# Tuning a nanobody against L-rhamnose mutarotase

A glutamate on a helix, close to a loop tryptophan, is the landmark of this site on L-rhamnose mutarotase from an Acidobacteriota bacterium. The binder is a nanobody (VHH), numbered sequentially along its chain rather than by an antibody scheme. All structures and binding effects here come from computation, not experiment.

Target sequence (possibly one domain of the protein): MRQAFILTIRPGMEERYRETHRAVWPELIVEASRAGIRNHSSFVNGRTVFVYVEADNIDEANEKLMQVPIKLRWNKFMEDILEPGSTPLEEVFHMD

Starting nanobody: EVQLVESGGGLVQAGGSLRLSCVASGITLEDNALAWYRQPPGNERDWVATIFDDFTIYADSVKGRFTVSRDNAKNTLYLQMNSLEPEDTATYYCWDHDDRIWGQGTLVTVSS

Co-folded model of the target and the binder:
Amino acid sequence: MRQAFILTIRPGMEERYRETHRAVWPELIVEASRAGIRNHSSFVNGRTVFVYVEADNIDEANEKLMQVPIKLRWNKFMEDILEPGSTPLEEVFHMD
Amino acid sequence: EVQLVESGGGLVQAGGSLRLSCVASGITLEDNALAWYRQPPGNERDWVATIFDDFTIYADSVKGRFTVSRDNAKNTLYLQMNSLEPEDTATYYCWDHDDRIWGQGTLVTVSS
């Protein structure tokens, strides 16, 4: 299963977003993988972030990950960088 | 202005123990997410352990053998390494996730 959504970077935080994502916390990567997340990509244009993720069950993976303390700590770390909320995107085409 | 300084590395035989220290200056460690990494000779830097608040997290390769802790009064992060194996030979670094600061490293050599 695939999921995509948009996040918004706070004004003036564009380089900070890039810096923090060049070295994403390894413990978060480990826990995301344990929760079933595969192929996580973040793409940036200006203050707009496009996130793409895959999992066998997206809702189950996201529910598991939001119960992991390091994920909550990462979200707190990102509060000064990202505006709250996300915009879900509809998948309109897929090719293997 | 901000420094992390590791110490406690050295030569130890397989099965032995060492305790590493990381002393911070210019920042307060208590509120931060703190980690140990290691770089084996000729290899990339690998994550080892993390402590934040009352939580600890370990890489699978060290779980059960290593313990991360901190002493907030001394502004110091610790790594207790037990049951050391030759594969644990590396330069060990402390890292502050919040301030994104590396220490300079301390070498641990585990001989068979």

The landmark pair is the target's Glu27 and Trp25. In the starting model, the nanobody's CDR3 reaches both, its framework Trp47 rests on Pro26 and Glu27, and its CDR2 extends from Glu27 to the target's Pro69, Ile70 and Arg73. Every substitution is in the nanobody, and each trial is made from, and compared with, the best design so far.

## The Glu27 region and the Pro69 patch

Trial 1 is H97D. His97, in CDR3, lies against the target's Trp25 and Glu27 and hydrogen bonds to both. Predicted binding is greatly reduced, and the variant has no reliable docked arrangement. Aspartate probably suffers from bringing a negative charge up to Glu27 while giving up the hydrogen bond donor.

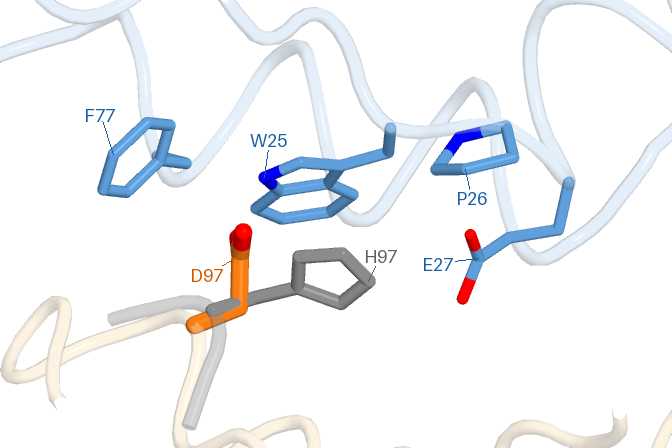
H97D laid onto the earlier pose, with the old side chain gray, the new one orange, and the target's Trp25, Pro26, Glu27 and Phe77 blue. Only one of the repeated predictions is pictured each time, with dashes for its possible hydrogen bonds; the text goes by what most predictions agree on, which may be fewer bonds.

In trial 2, F52H replaces the CDR2 phenylalanine that covers the target's Pro69, Ile70 and Arg73. Predicted binding is sharply reduced, leaving the placement uncertain. A smaller, polar ring is likely a poor match for this mostly nonpolar patch.

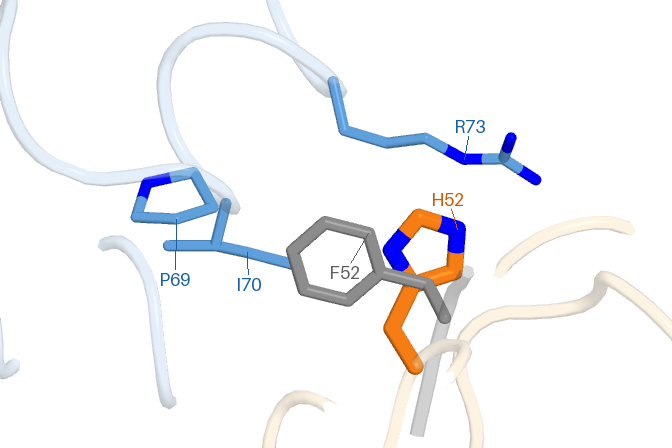
F52H beside the target's Pro69, Ile70 and Arg73.

Trial 3, I57V, shortens a CDR2 side chain that leans on the target's Glu27. Predicted binding is reduced, and the model cannot place the nanobody with confidence. Even one carbon of reach may matter here.

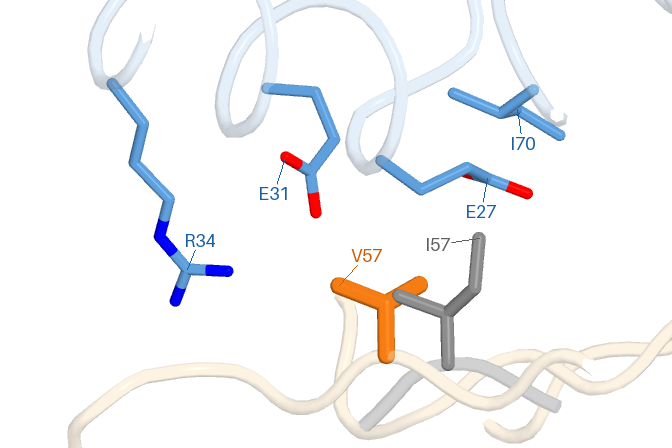
I57V with the target's Glu27, Glu31, Arg34 and Ile70.

Trial 4 turns to CDR1 with A33I, where the alanine only grazes the target's Arg73. Predicted binding is improved, so Ile33 is carried forward. It nestles against Trp25, Ile70 and Arg73, apparently filling a nonpolar space that a methyl group leaves open. Elsewhere, the nanobody's Asp53 gains a salt bridge to Arg73, and its Tyr58 a backbone hydrogen bond to Arg34.

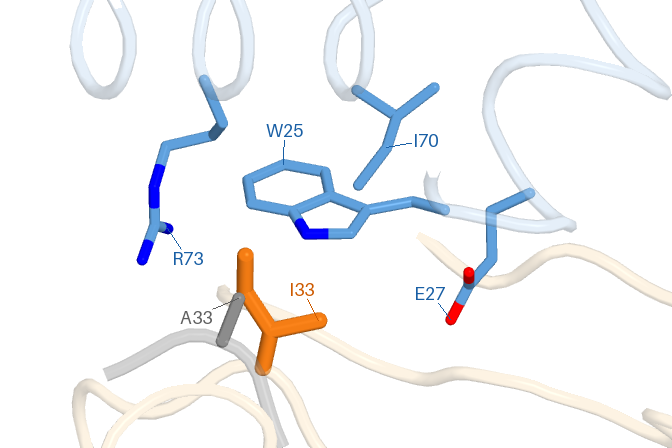
A33I among the target's Trp25, Glu27, Ile70 and Arg73.

Trial 5 is I57H. In the best design so far, Ile57 contacts the target's Glu27, Glu31 and Ile70. The result is a large reduction in predicted binding, with no dependable pose. Taken with the valine result, this suggests that the position relies on isoleucine's size and nonpolar shape, despite its acidic neighbours.

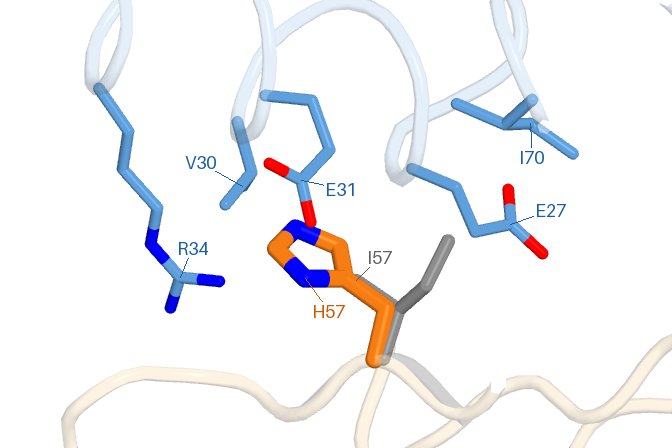
I57H overlaid on the earlier pose, near the target's Glu27, Val30, Glu31 and Ile70.

With F52M, trial 6 puts a flexible chain in place of the ring on the target's Pro69, Ile70 and Arg73. Predicted binding is reduced. Methionine reaches the same residues, though the nanobody's Asp53 loses its salt bridge to Arg73. A flat, nonpolar ring probably fits best: methionine keeps only the nonpolar character, and histidine only the flatness.

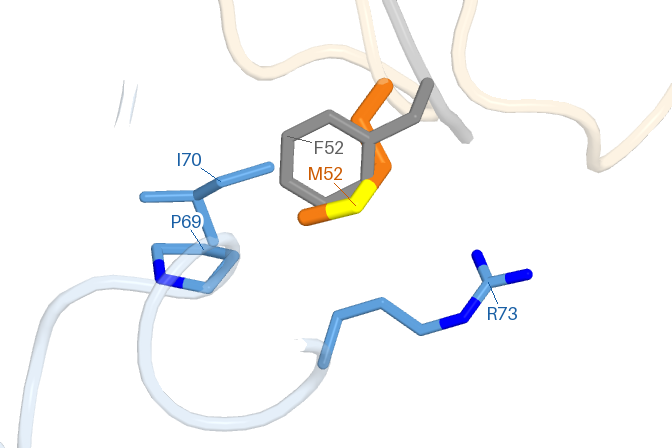
F52M against the target's Pro69, Ile70 and Arg73.

## CDR3 at Trp25 and Glu27

Trial 7 makes H97Y. At this stage His97 touches the target's Trp25 and Glu27, with a hydrogen bond to the latter. Predicted binding is heavily reduced, and no convincing complex emerges. Tyrosine can donate a hydrogen bond, but its larger rigid ring may hold the donor in the wrong place.

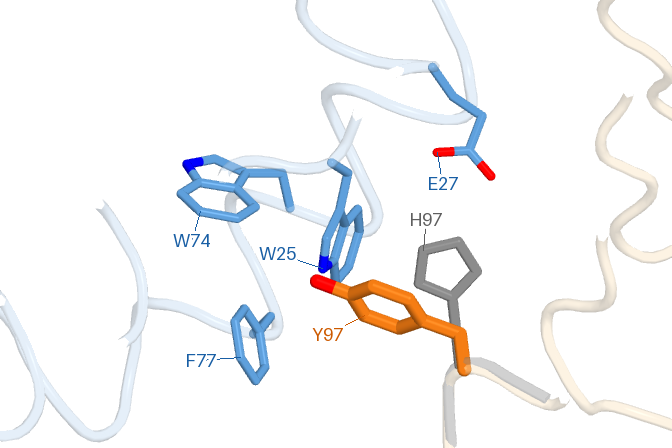
H97Y overlaid on the earlier pose, with the target's Trp25, Glu27, Trp74 and Phe77.

Trial 8, H97R, replaces that same histidine at Trp25 and Glu27. Predicted binding is improved, and Arg97 joins the best design so far. It keeps the packing on Trp25 and forms a salt bridge with Glu27. Its flexible chain plausibly lets it lie along the tryptophan while delivering a positive charge to the carboxylate. The bridge from the nanobody's Asp53 to Arg73 disappears, so that contact seems dispensable.

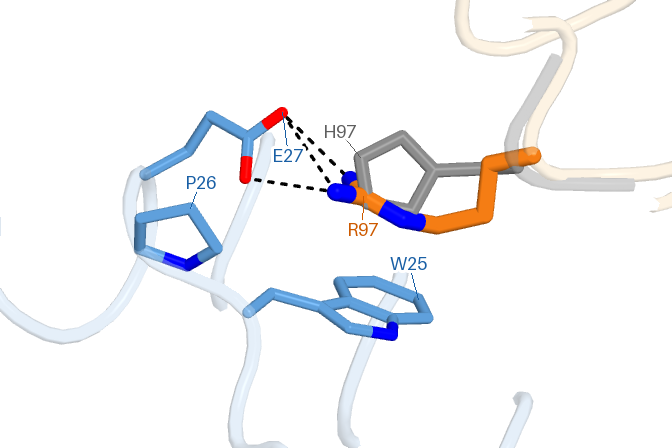
H97R next to the target's Trp25, Pro26 and Glu27.

## The CDR1 and CDR2 loops and their neighbours

Trial 9 combines D31G and F55Y. The nanobody's Asp31 makes a backbone hydrogen bond with the target's Arg73, while Phe55 sits on Pro69. Together the substitutions improve predicted binding, and both are kept. Gly31 has no lasting target contact, whereas Tyr55 hydrogen bonds to the target's Glu31 and packs against Glu31, Val68, Pro69 and Ile70. The nanobody's Ile57 picks up Val30, both it and Phe52 leave Ile70, and Tyr58 loses its bond to Arg34. The new hydroxyl is an attractive explanation, but neither substitution is tested alone.

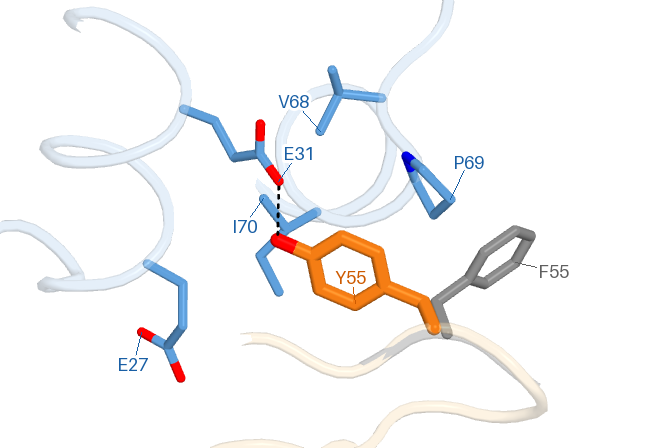
F55Y with the target's Glu27, Glu31, Val68, Pro69 and Ile70.

Trial 10 pairs F52Y with R97Y. Phe52 now rests on the target's Pro69 and Arg73, and Arg97 lies on Trp25 while bridging to Glu27. Predicted binding is reduced by a wide margin, and the docking becomes unreliable. Tyrosine at 97 was already costly in trial 7, so this says little about Tyr52.

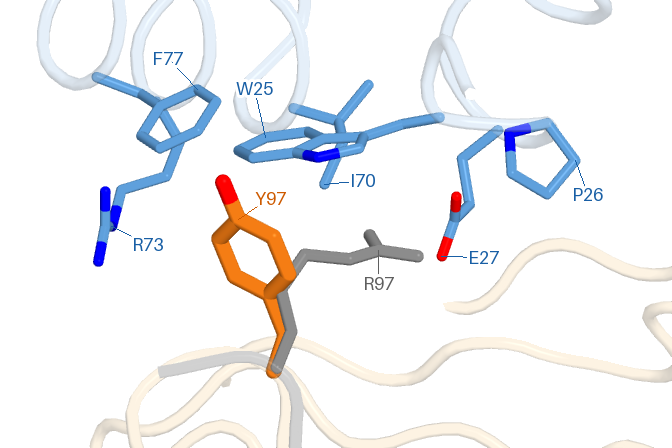
R97Y overlaid on the earlier pose, near the target's Trp25, Glu27, Ile70 and Arg73.

In trial 11, R97V alone replaces the arginine that engages the target's Trp25 and Glu27. A steep reduction in predicted binding follows, without a trustworthy pose. Valine offers Glu27 neither charge nor a hydrogen bond, and it may be too short to cover Trp25.

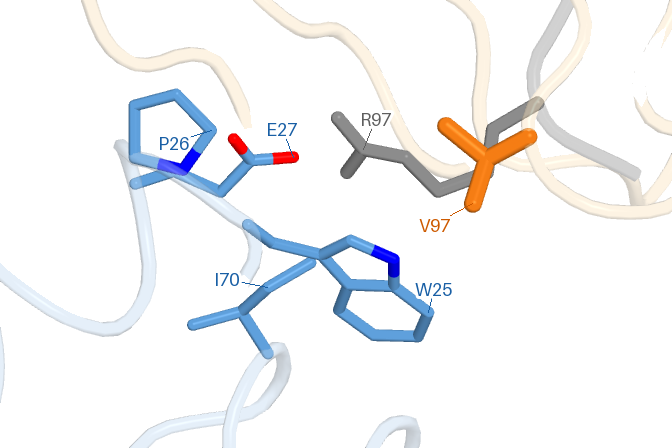
R97V with the target's Trp25, Pro26, Glu27 and Ile70.

Trial 12 is N32D, at a CDR1 asparagine with no consistent target contact. Predicted binding is essentially unchanged, and Asn32 stays. The aspartate does not engage the target either, which likely explains why the added charge matters so little.

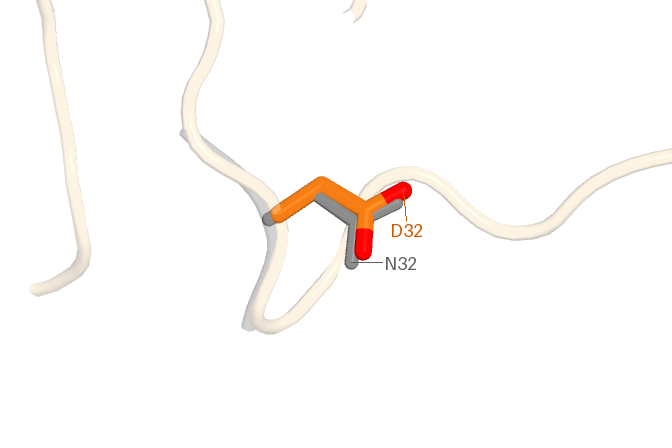
N32D, with no target residue close enough to be drawn.

Trial 13 brings I33L and T50A together. Ile33 contacts the target's Trp25, Ile70 and Arg73, and CDR2's Thr50 touches and hydrogen bonds to Glu27. Predicted binding is greatly reduced, with the nanobody's position left unresolved. Losing the threonine hydroxyl, moving the branch point at 33, or both could be responsible.

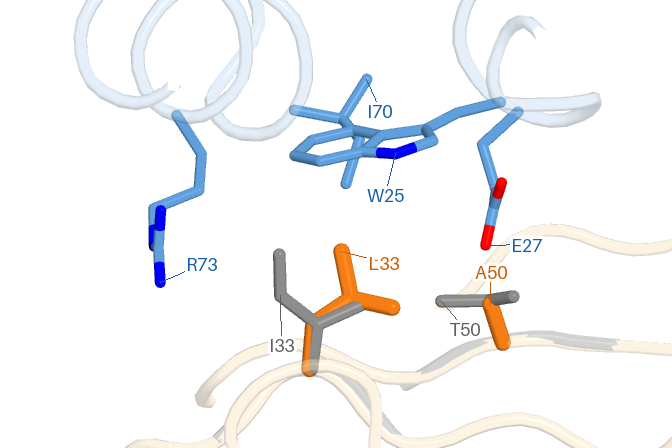
I33L and T50A overlaid on the earlier pose, with the target's Trp25, Glu27, Ile70 and Arg73.

Trial 14 makes Y55F and I57P. Tyr55 hydrogen bonds to the target's Glu31 and also covers Val68, Pro69 and Ile70, while Ile57 spans Glu27, Val30 and Glu31. Predicted binding is strongly reduced. Phe55 still touches Glu31, Val68 and Ile70 but loses the hydrogen bond and Pro69, and Pro57 reaches only Glu27. Proline may also distort the backbone, and the two effects cannot be separated.

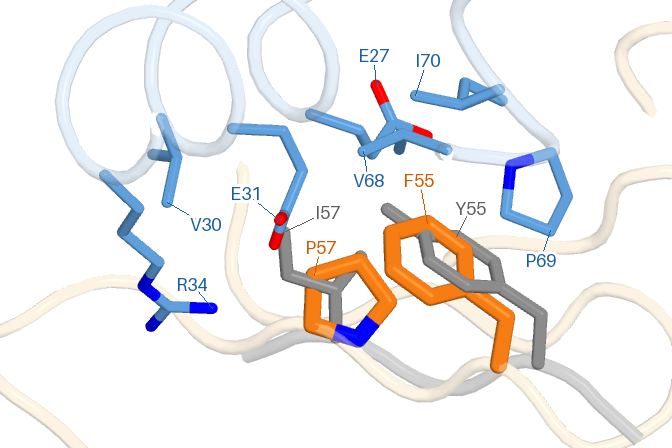
Y55F and I57P with the target's Glu27, Val30, Glu31, Val68, Pro69 and Ile70.

## Around Trp25, Glu27 and Ile70

Trial 15, I33A, returns alanine to the position where isoleucine meets the target's Trp25, Ile70 and Arg73. Predicted binding is reduced. Only the Arg73 contact survives, which agrees with trial 4 and supports the idea that this space needs filling.

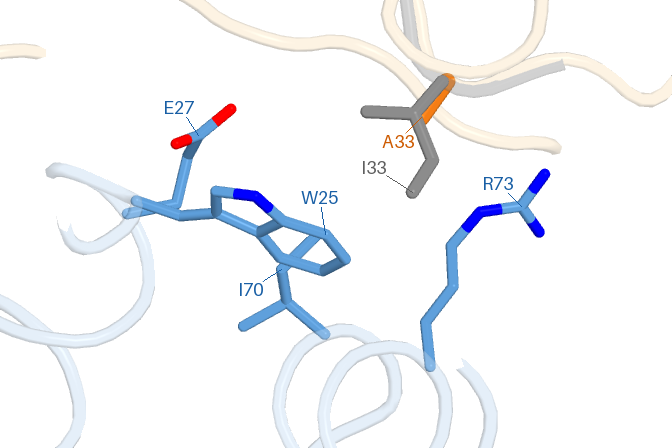
I33A among the target's Trp25, Glu27, Ile70 and Arg73.

Trial 16 applies I33H and I57W. Ile33 sits against the target's Trp25, Ile70 and Arg73, and Ile57 against Glu27, Val30 and Glu31. Predicted binding is markedly reduced. His33 touches Trp25 and Ile70 and hydrogen bonds to Glu27, while Trp57 touches Glu27, Glu31 and Ile70 and hydrogen bonds to Glu31. However, the nanobody's Tyr55 loses its hold on Glu31, and Phe52 leaves Pro69. The new rings may displace well-fitted neighbours, a reminder that new hydrogen bonds need not mean a better interface.

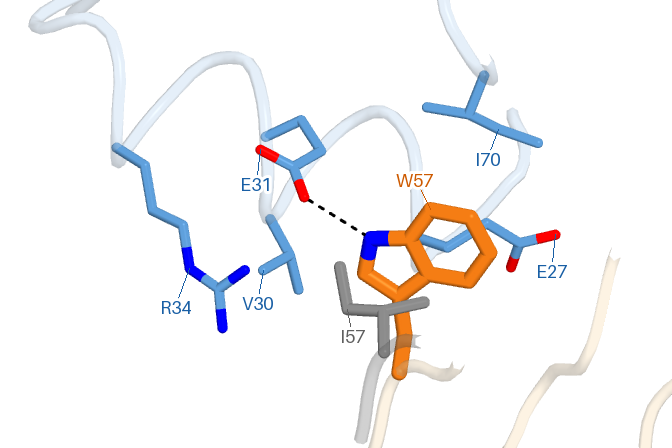
I57W with the target's Glu27, Val30, Glu31, Arg34 and Ile70.

Trial 17 couples T50K with R97L. Thr50 hydrogen bonds to the target's Glu27, and Arg97 bridges to it while lying on Trp25. Predicted binding is severely reduced, and no pose is well supported. Lysine evidently does not make up for the arginine, perhaps because it is too long for threonine's place, though either substitution could account for the loss.

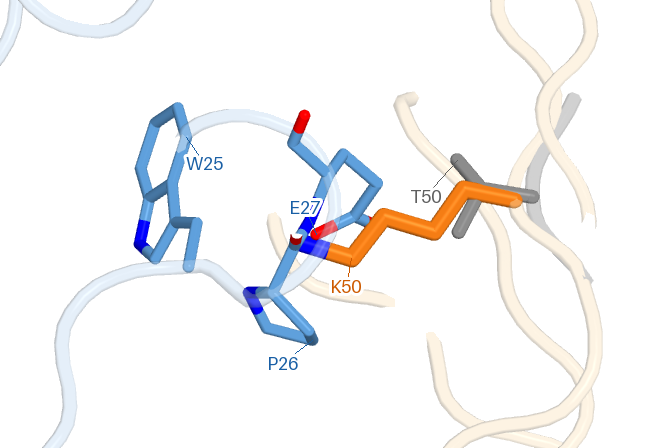
T50K overlaid on the earlier pose, beside the target's Trp25, Pro26 and Glu27.

## The whole interface

The best design overall is the one from trial 9, carrying D31G, A33I, F55Y and H97R. Its predicted binding is greatly improved over the start, and its interface is modelled with confidence.

Final nanobody: EVQLVESGGGLVQAGGSLRLSCVASGITLEGNILAWYRQPPGNERDWVATIFDDYTIYADSVKGRFTVSRDNAKNTLYLQMNSLEPEDTATYYCWDRDDRIWGQGTLVTVSS

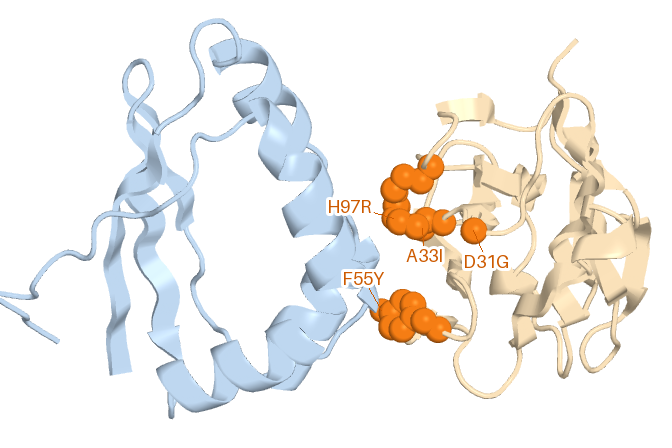
The final complex, with the target pale blue, the nanobody pale orange, and side chains that differ from the start as orange spheres.

The predictions favor a binder that surrounds the target's Glu27 with suitable partners. Position 97 does best with arginine, which pairs with Glu27 and packs on Trp25. Histidine serves less well, and aspartate, tyrosine and valine are best avoided. Thr50 adds a hydrogen bond to Glu27, although it is never changed alone.

For packing, the predictions favor isoleucine over alanine at 33, against the target's Trp25, Ile70 and Arg73. They prefer phenylalanine to methionine or histidine at 52, over Pro69 and Arg73, and isoleucine to valine or histidine at 57, along Glu27, Val30 and Glu31. Tyr55, which arrives together with Gly31, suits the boundary between the target's Glu31 and the nonpolar Val68, Pro69 and Ile70. Combinations that put proline or tryptophan at 57 fare poorly, while position 32 accepts either asparagine or aspartate.

The nanobody's Trp47 packing and its Asp98 salt bridge to Arg73 persist but are untested, as are the like-charge approaches of its Lys63 to Arg34 and its Arg100 to Arg16. Overall, the models favor a positive charge at Glu27 with closely fitted nonpolar side chains around it.